The surface this binder covers is a broad patch of strands and loops, rich in tyrosine and phenylalanine and ringed by glutamates. It belongs to a MORN repeat variant from Dokdonia pacifica, and the binder is an antibody Fv, with a heavy and a light chain. Structures and binding effects alike were computed, not measured, so any of them could be wrong. Numbering simply runs along each chain as shown.

The target: MERVNIEKLEGSFLDGGGEKYVYFYNGKPFTGIAVEYYYEVGNLVFGEEEYHNGYQDGWIRYYHRNGQLDTEYKNINNQTVPGTYKEYDENGVLIHGM

The starting binder, heavy then light: VH: QVQLQESGPGLVAPSQSLSITCTVSGFSLTNSWINWVRQPPGKGLEWLGMIRNVGIIFYNSALKSRLSISKDNSKSQVFLKMNSLHTDDTARYYCARNKIFGMKYWGQGTTVTVSS VL: DIVLTQSPASLSASVGETVTITCRASGNLNDLLAWYQQKQGKSPQLLVYYTNGLADGVPSRFSGSGSGTQYSLKINSLQPDDFGSYYCQHSDSPRTFGGGTKLEIK

In silico complex, binder last:
Amino acid sequence: MERVNIEKLEGSFLDGGGEKYVYFYNGKPFTGIAVEYYYEVGNLVFGEEEYHNGYQDGWIRYYHRNGQLDTEYKNINNQTVPGTYKEYDENGVLIHGM
Amino acid sequence: QVQLQESGPGLVAPSQSLSITCTVSGFSLTNSWINWVRQPPGKGLEWLGMIRNVGIIFYNSALKSRLSISKDNSKSQVFLKMNSLHTDDTARYYCARNKIFGMKYWGQGTTVTVSS
Amino acid sequence: DIVLTQSPASLSASVGETVTITCRASGNLNDLLAWYQQKQGKSPQLLVYYTNGLADGVPSRFSGSGSGTQYSLKINSLQPDDFGSYYCQHSDSPRTFGGGTKLEIK
Repeated sequence: MERVNIEKLEGSFLDGGGEKYVYFYNGKPFTGIAVEYYYEVGNLVFGEEEYHNGYQDGWIRYYHRNGQLDTEYKNINNQTVPGTYKEYDENGVLIHGM
Repeated sequence: QVQLQESGPGLVAPSQSLSITCTVSGFSLTNSWINWVRQPPGKGLEWLGMIRNVGIIFYNSALKSRLSISKDNSKSQVFLKMNSLHTDDTARYYCARNKIFGMKYWGQGTTVTVSS
Repeated sequence: DIVLTQSPASLSASVGETVTITCRASGNLNDLLAWYQQKQGKSPQLLVYYTNGLADGVPSRFSGSGSGTQYSLKINSLQPDDFGSYYCQHSDSPRTFGGGTKLEIK
């Protein structure tokens, strides 16, 4: 699956500026993983968001600075799937889950 | 240490614009969502808008026509502008950082009074 | 847009009592509901996120619960430091605060 720095994506709002939007990459609806990086370390992943045809569809993950999973949840068509939210500490221990 | 501090004009005349700057430290704006919230004297909290790490902006729908949010990542600053001020816009204005589903870090707020 | 209605608007209680504050939404929040505490003259502080996740440093006598359109904040064994105002908030689009609940010492 193609990985693209999220800052290179172009967003289009579906509801007049709400949080429902479609991402484009090179003029096409994005399918792949939008990647966010920590500011001070260009190759250290902060977050990953899965997209299909421009919509969030799949897993959303954020990471601690040591590379351990911080938070994950699943979206379908930009909507959070109940019961998929998990949060972990820097040692990988589950600290919150729905 | 995560810190946010608001800086605003204090007193502004009706029909003018206000501009408030939120200066942050201890984190990068490229990794954060910054919210604007206001509180009129003796009243509750009102969410104004948010700018995401990648520059996508969401506004309170009732205020959208008068609001503008922007940022400068290199200066660690987020900006709120509100046009066409009314006396009802008198409030304490906050910026706040959230990690996804809650605003964990708040500035101290800055009071803006809209009066002749 | 989603409207959040908090009840009660104000509440008097004694130290050591247990209180519950409710937040009713005009539409399904999908558990994306947060609670904030604001003491007189201070900035709001996050207590609970995602319905029942306690923010760092929040005592376990605070608890959140709910689903769909009905959510609650429970405070067991009230301490003097717990008096102040409490706000619920939808933590997704649209981001809306409830009207607040003022908790006063009896």

At the start, heavy R52 formed a salt bridge with target E49, and heavy K99 did the same with target D70 and E87. Heavy I56, F58, I100 and F101 lay against target aromatics. The light chain covered target Y85 and H96 with Y49 and Y50, and its R95 paired with target E19. Each design below was compared with the running best, which at first was this starting binder.

The first design carried three substitutions: heavy I56→M, in CDR-H2, light T51→S, in CDR-L2, and light S93→I, in CDR-L3. In summary, the prediction was a setback. Before, heavy I56 sat against target F13 and Y23, light S93 touched target E19, and light T51 had no lasting contact. The new complex could not be modelled with confidence, so its contacts can't be read, and the three substitutions can't be separated. The running best stayed put.

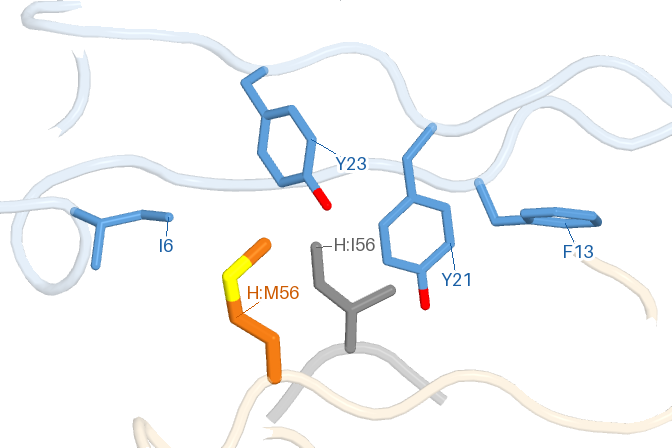
Heavy I56→M, old side chain gray and new one orange, with target I6, F13, Y21 and Y23 in blue. Here and below, any dashes link polar atoms that lie close in one sampled model; the text follows the consensus of the predictions, so the two can differ.

Next came a single substitution, light L33→V, in CDR-L1. For the binder in complex with the target, this was predicted to be an affinity-enhancing change. Neither the leucine nor the valine touched the target steadily. The one gain was elsewhere, where the side chain of light S93 picked up a hydrogen bond to the backbone of target E19. Perhaps the smaller valine let the loops settle differently, but the contacts don't establish that. V33 was carried forward.

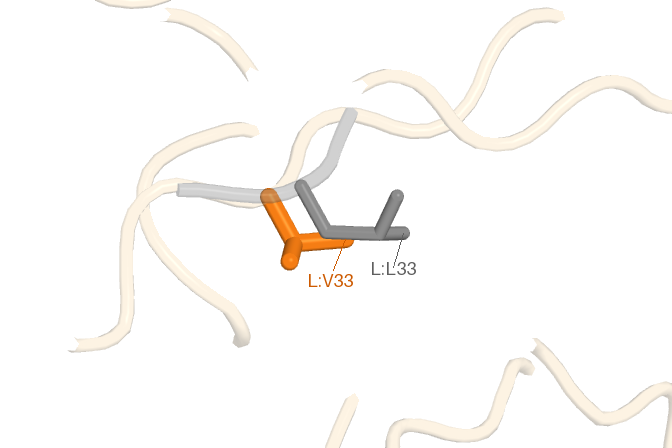
Light L33→V, with no target residue close enough to be drawn.

Then heavy R52→L, in CDR-H2. Set against the running best, its predicted affinity came out far behind. The arginine had held a salt bridge with target E49, while the leucine variant gave no dependable pose. The likely reason is charge: leucine can't pair with a glutamate. R52 stayed.

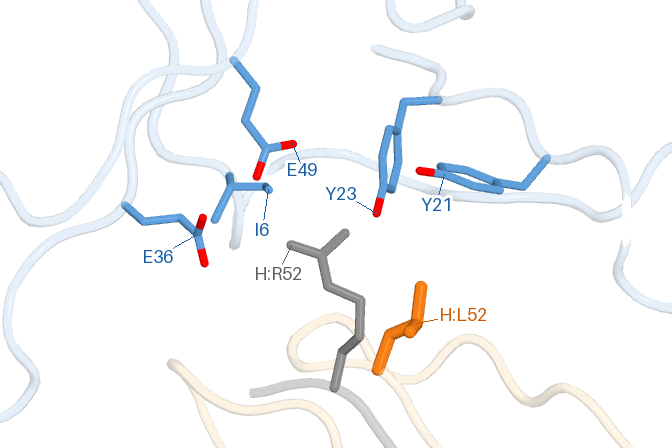
Heavy R52→L beside target I6, Y21, Y23, E36 and E49.

The next design combined heavy N31→R, in CDR-H1, heavy F101→M, in CDR-H3, and light R95→K, in CDR-L3. In summary, a large predicted setback. In the running best, N31 touched target Y38 and its side chain bonded to the backbone of Y39; F101 lay on target Y73 and Y85; and R95 paired with target E19. None of the replacements had a placement we could trust. Lysine keeps the positive charge at 95, so lost charge there is no ready explanation, and this design alone can't assign the blame. All three were dropped.

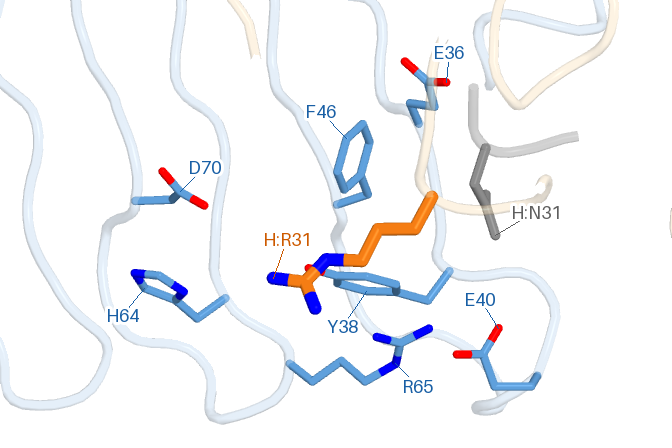
Heavy N31→R near target E36, Y38, E40, F46, H64, R65 and D70.

Light Y50→Q, in CDR-L2, came next. In complex with the target, this was predicted to be an affinity-reducing change. The tyrosine had rested on target Y85 and H96, and the glutamine found no reliable position. My inference is that a polar amide is a poor partner for those rings. Y50 was kept.

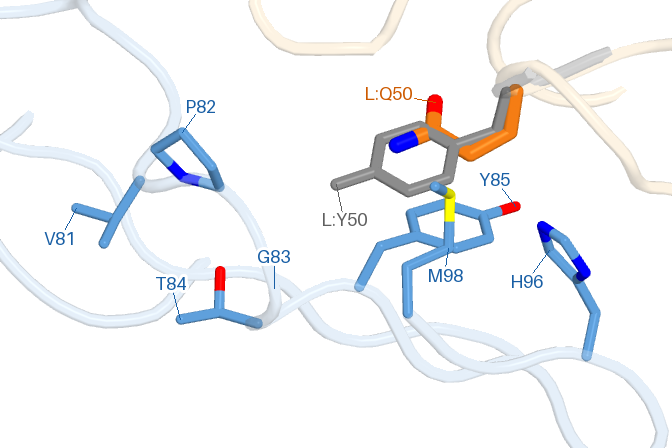
Light Y50→Q near target V81, P82, G83, T84, Y85, H96 and M98.

Back in CDR-H1, heavy N31→K was tried alone. Against the running best, its predicted affinity came out behind. The asparagine's contact with target Y38 and its side-chain hydrogen bond to the backbone of Y39 could not be traced to any equivalent in the lysine variant, whose pose was uncertain. A long charged chain probably replaces a short amide badly here, even with glutamates nearby. N31 remained.

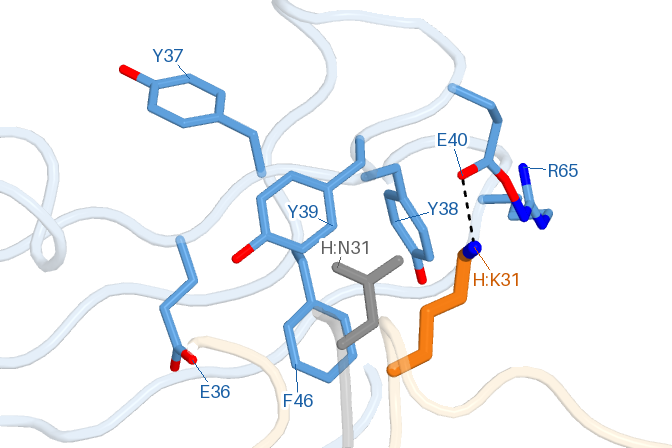
Heavy N31→K near target E36, Y37, Y38, Y39, E40, F46 and R65.

Light N30→H, in CDR-L1, followed. In summary, a predicted setback. Yet the contacts grew: the asparagine had touched only target P82, whereas the histidine also touched Q79 and hydrogen-bonded to it, and light D31, Y50 and T51 all reached target M98. So the contacts don't explain this result, and they warn us against simply counting them. N30 was retained.

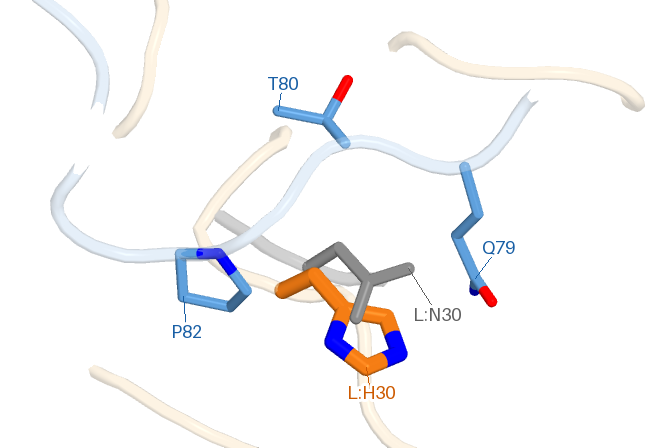
Light N30→H beside target Q79, T80 and P82.

In CDR-H3, we had heavy I100→M. For the complex, this was predicted to be an affinity-neutral change. The isoleucine lay on target Y62; the methionine did too, and added T71, while heavy N31 gained a side-chain hydrogen bond to the backbone of target Y37. One greasy side chain had replaced another, which may be why little changed. The running best kept I100.

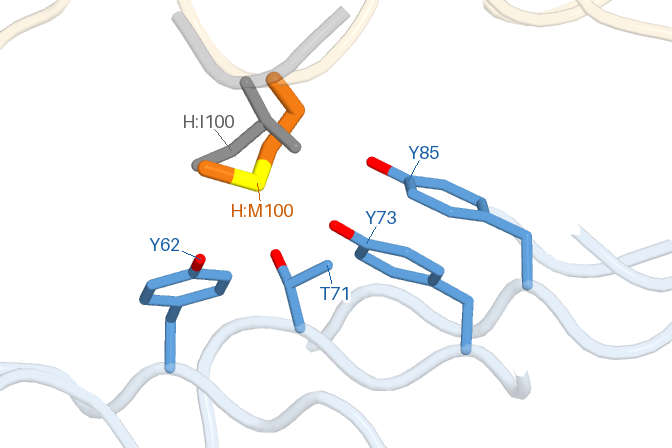
Heavy I100→M beside target Y62, T71, Y73 and Y85.

Another triple: heavy Y59→L, in CDR-H2, heavy F101→Y, in CDR-H3, and light D31→S, in CDR-L1. Its predicted affinity came out far behind the running best. F101 had lain on target Y73 and Y85, while Y59 made only slight contact with target G17, and D31 with P82 and G83. The new pose was not trustworthy. Tyrosine is still aromatic, so loss of a ring can't be the explanation at 101, and the three effects stay tangled. None was carried forward.

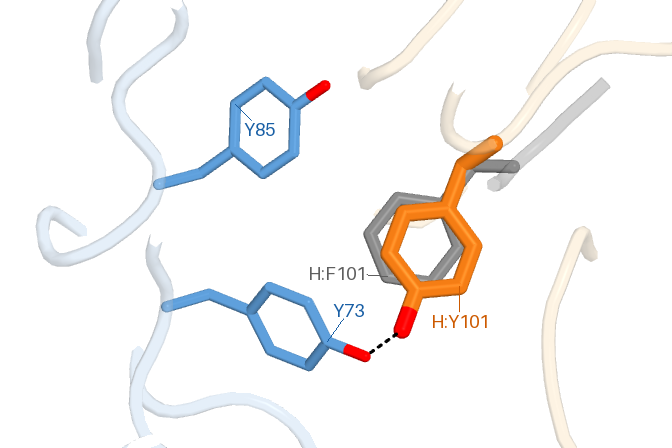
Heavy F101→Y beside target Y73 and Y85.

The next design joined heavy F58→N, in CDR-H2, with light Y50→H and light G53→Y, both in CDR-L2. In summary, a setback, again by prediction. F58 had covered target F13, G18, E19 and Y21, but N58 kept only E19. H50 held on to target Y85 and let go of H96. Y53 did gain contacts with Y85 and H96, plus a side-chain hydrogen bond to the backbone of G97, but light N52 lost its bond to H96 and light S93 its bond to E19. Lost greasy surface at 58 is one plausible contributor, though not an isolated one. The running best was unchanged.

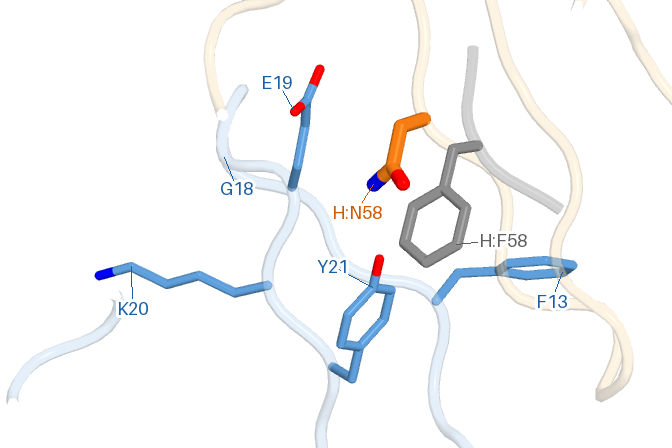
Heavy F58→N near target F13, G18, E19, K20 and Y21.

Heavy F101→I then tested that CDR-H3 position by itself. In complex with the target, it was predicted to be affinity-reducing. The phenylalanine's contacts with target Y73 and Y85 had no dependable counterpart in the isoleucine model. Isoleucine is greasy but smaller and without a ring, so it probably covers those tyrosines less well. F101 stayed.

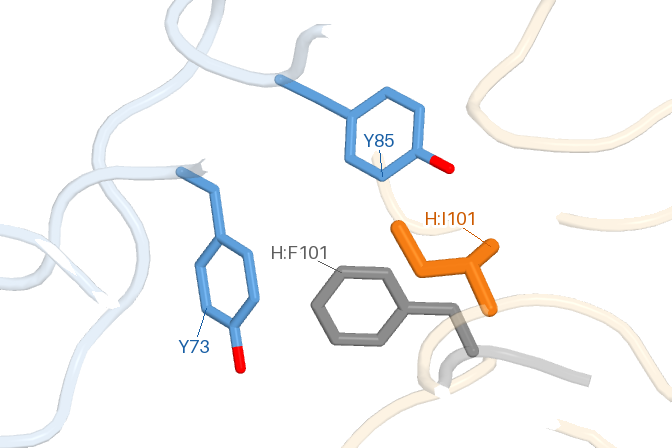
Heavy F101→I beside target Y73 and Y85.

We returned to CDR-L2 with light Y50→I. Set against the running best, its predicted affinity came out far ahead. The isoleucine touched the same target residues as the tyrosine, Y85 and H96, and the side chain of light D31 gained a hydrogen bond to the backbone of target G83. A compact, wholly greasy side chain may simply suit this spot better than a bulkier one with a hydroxyl. I50 joined the running best.

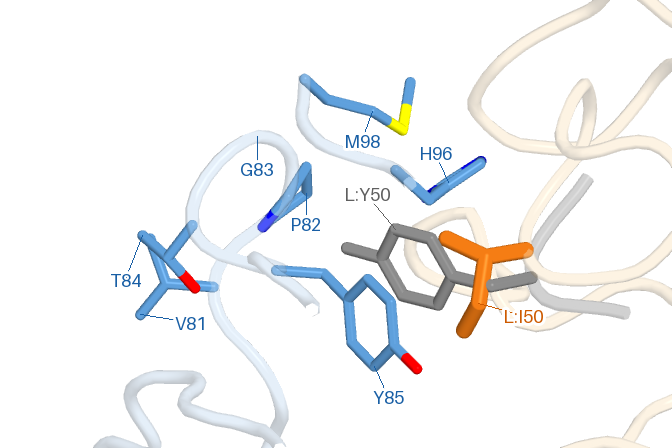
Light Y50→I near target V81, P82, G83, T84, Y85, H96 and M98.

Now heavy G55→K, in CDR-H2. In summary, a predicted improvement. The glycine had no steady contact; the lysine lay along target L9 and E10, and its backbone hydrogen-bonded with that of G11. There was a price: heavy N53 lost its bond to target E36, heavy F58 its contact with E19, and heavy K99 its salt bridge with D70. A positive charge near E10 plausibly helped outweigh that. K55 was carried forward.

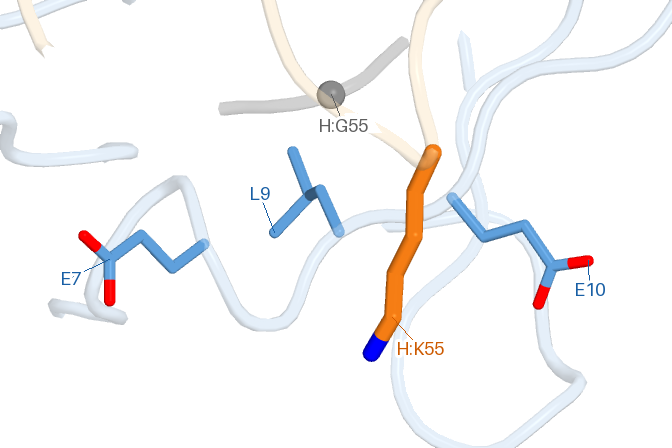
Heavy G55→K near target E7, L9 and E10, with the old binder laid onto the new pose.

Heavy I100→T revisited CDR-H3. For the complex, this was predicted to be another affinity-neutral change. The isoleucine's contact with target Y62 gave way to only slight touches on T71 and Y85. With methionine also coming out even, this position appears to contribute little. I100 stayed.

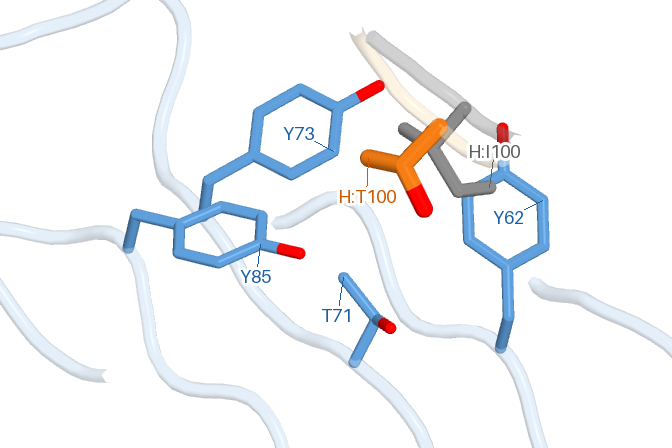
Heavy I100→T beside target Y62, T71, Y73 and Y85.

Light I50→Y put the original tyrosine back into the newer background. Its predicted affinity came out far behind the running best. The isoleucine had touched target Y85, H96 and M98; the tyrosine kept Y85 and M98 but lost H96, and neighboring light Y49 lost H96 as well. That fits the earlier inference that a compact greasy residue suits this spot. I50 held.

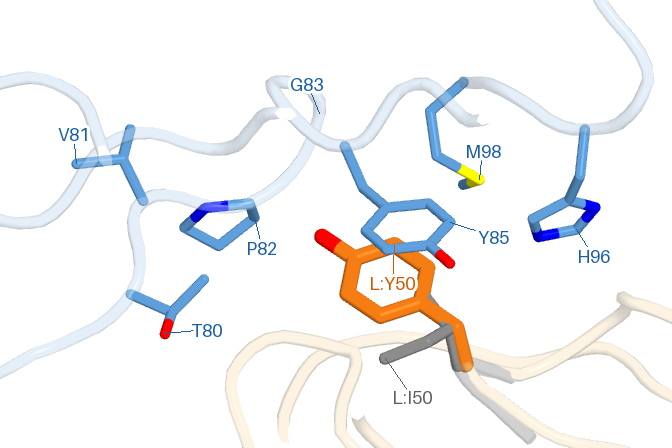
Light I50→Y near target T80, V81, P82, G83, Y85, H96 and M98.

Then a triple: heavy G102→R, in CDR-H3, with light S93→F and light P94→V, both in CDR-L3. In summary, an improvement, by prediction. None of the old residues had a steady contact. R102 formed a salt bridge with target E87 and a hydrogen bond to Y85, F93 lay on Q56, and V94 on F13. Opposite charges at 102 offer a sensible reason, but the three were never tested apart. All were carried forward.

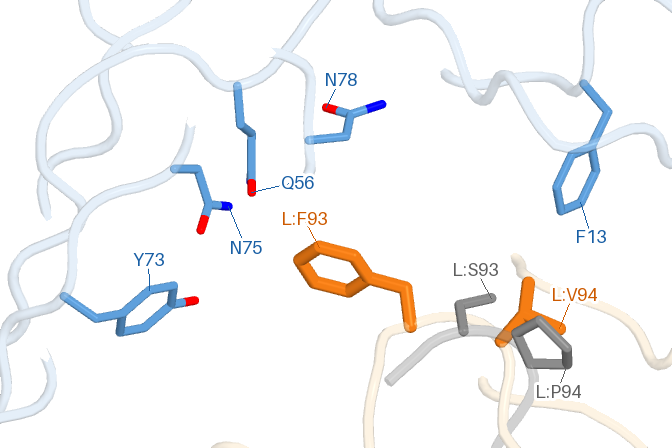
Light S93→F and P94→V near target F13, Q56, Y73, N75 and N78.

That design was the overall best, predicted to bind far better than the start.

The final binder, heavy then light: VH: QVQLQESGPGLVAPSQSLSITCTVSGFSLTNSWINWVRQPPGKGLEWLGMIRNVKIIFYNSALKSRLSISKDNSKSQVFLKMNSLHTDDTARYYCARNKIFRMKYWGQGTTVTVSS VL: DIVLTQSPASLSASVGETVTITCRASGNLNDLVAWYQQKQGKSPQLLVYITNGLADGVPSRFSGSGSGTQYSLKINSLQPDDFGSYYCQHSDFVRTFGGGTKLEIK

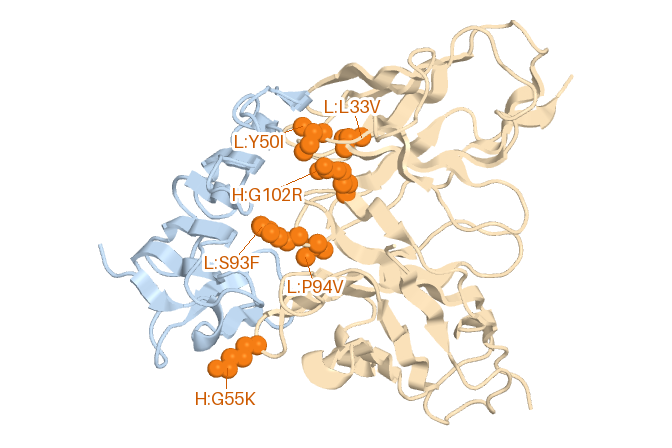
The whole final complex, target pale blue and binder pale orange, with side chains changed from the start as orange spheres.

So what does this target want from a binder? The predictions favor positive charge facing its glutamates: heavy R52, which pairs with E36 and E49 in the final model, and heavy K55, near E7 and E10. Heavy R102, paired with E87, may belong with them, though it arrived in company. Charge isn't welcome everywhere, since lysine at heavy 31 came out behind the short, polar asparagine.

They also favor phenylalanine at heavy 101, against Y73 and Y85. Isoleucine alone was worse there, while methionine and tyrosine failed only in mixed designs. At light 50, beside Y85, H96 and M98, they favor isoleucine over tyrosine or glutamine. Heavy I56 and F58 look worth keeping, but their replacements were tested only in groups. Heavy 100 is forgiving, light N30 is better left alone, and light V33 helped without touching the target. Above all, avoid trading away R52's charge, and don't assume that more contacts mean tighter predicted binding.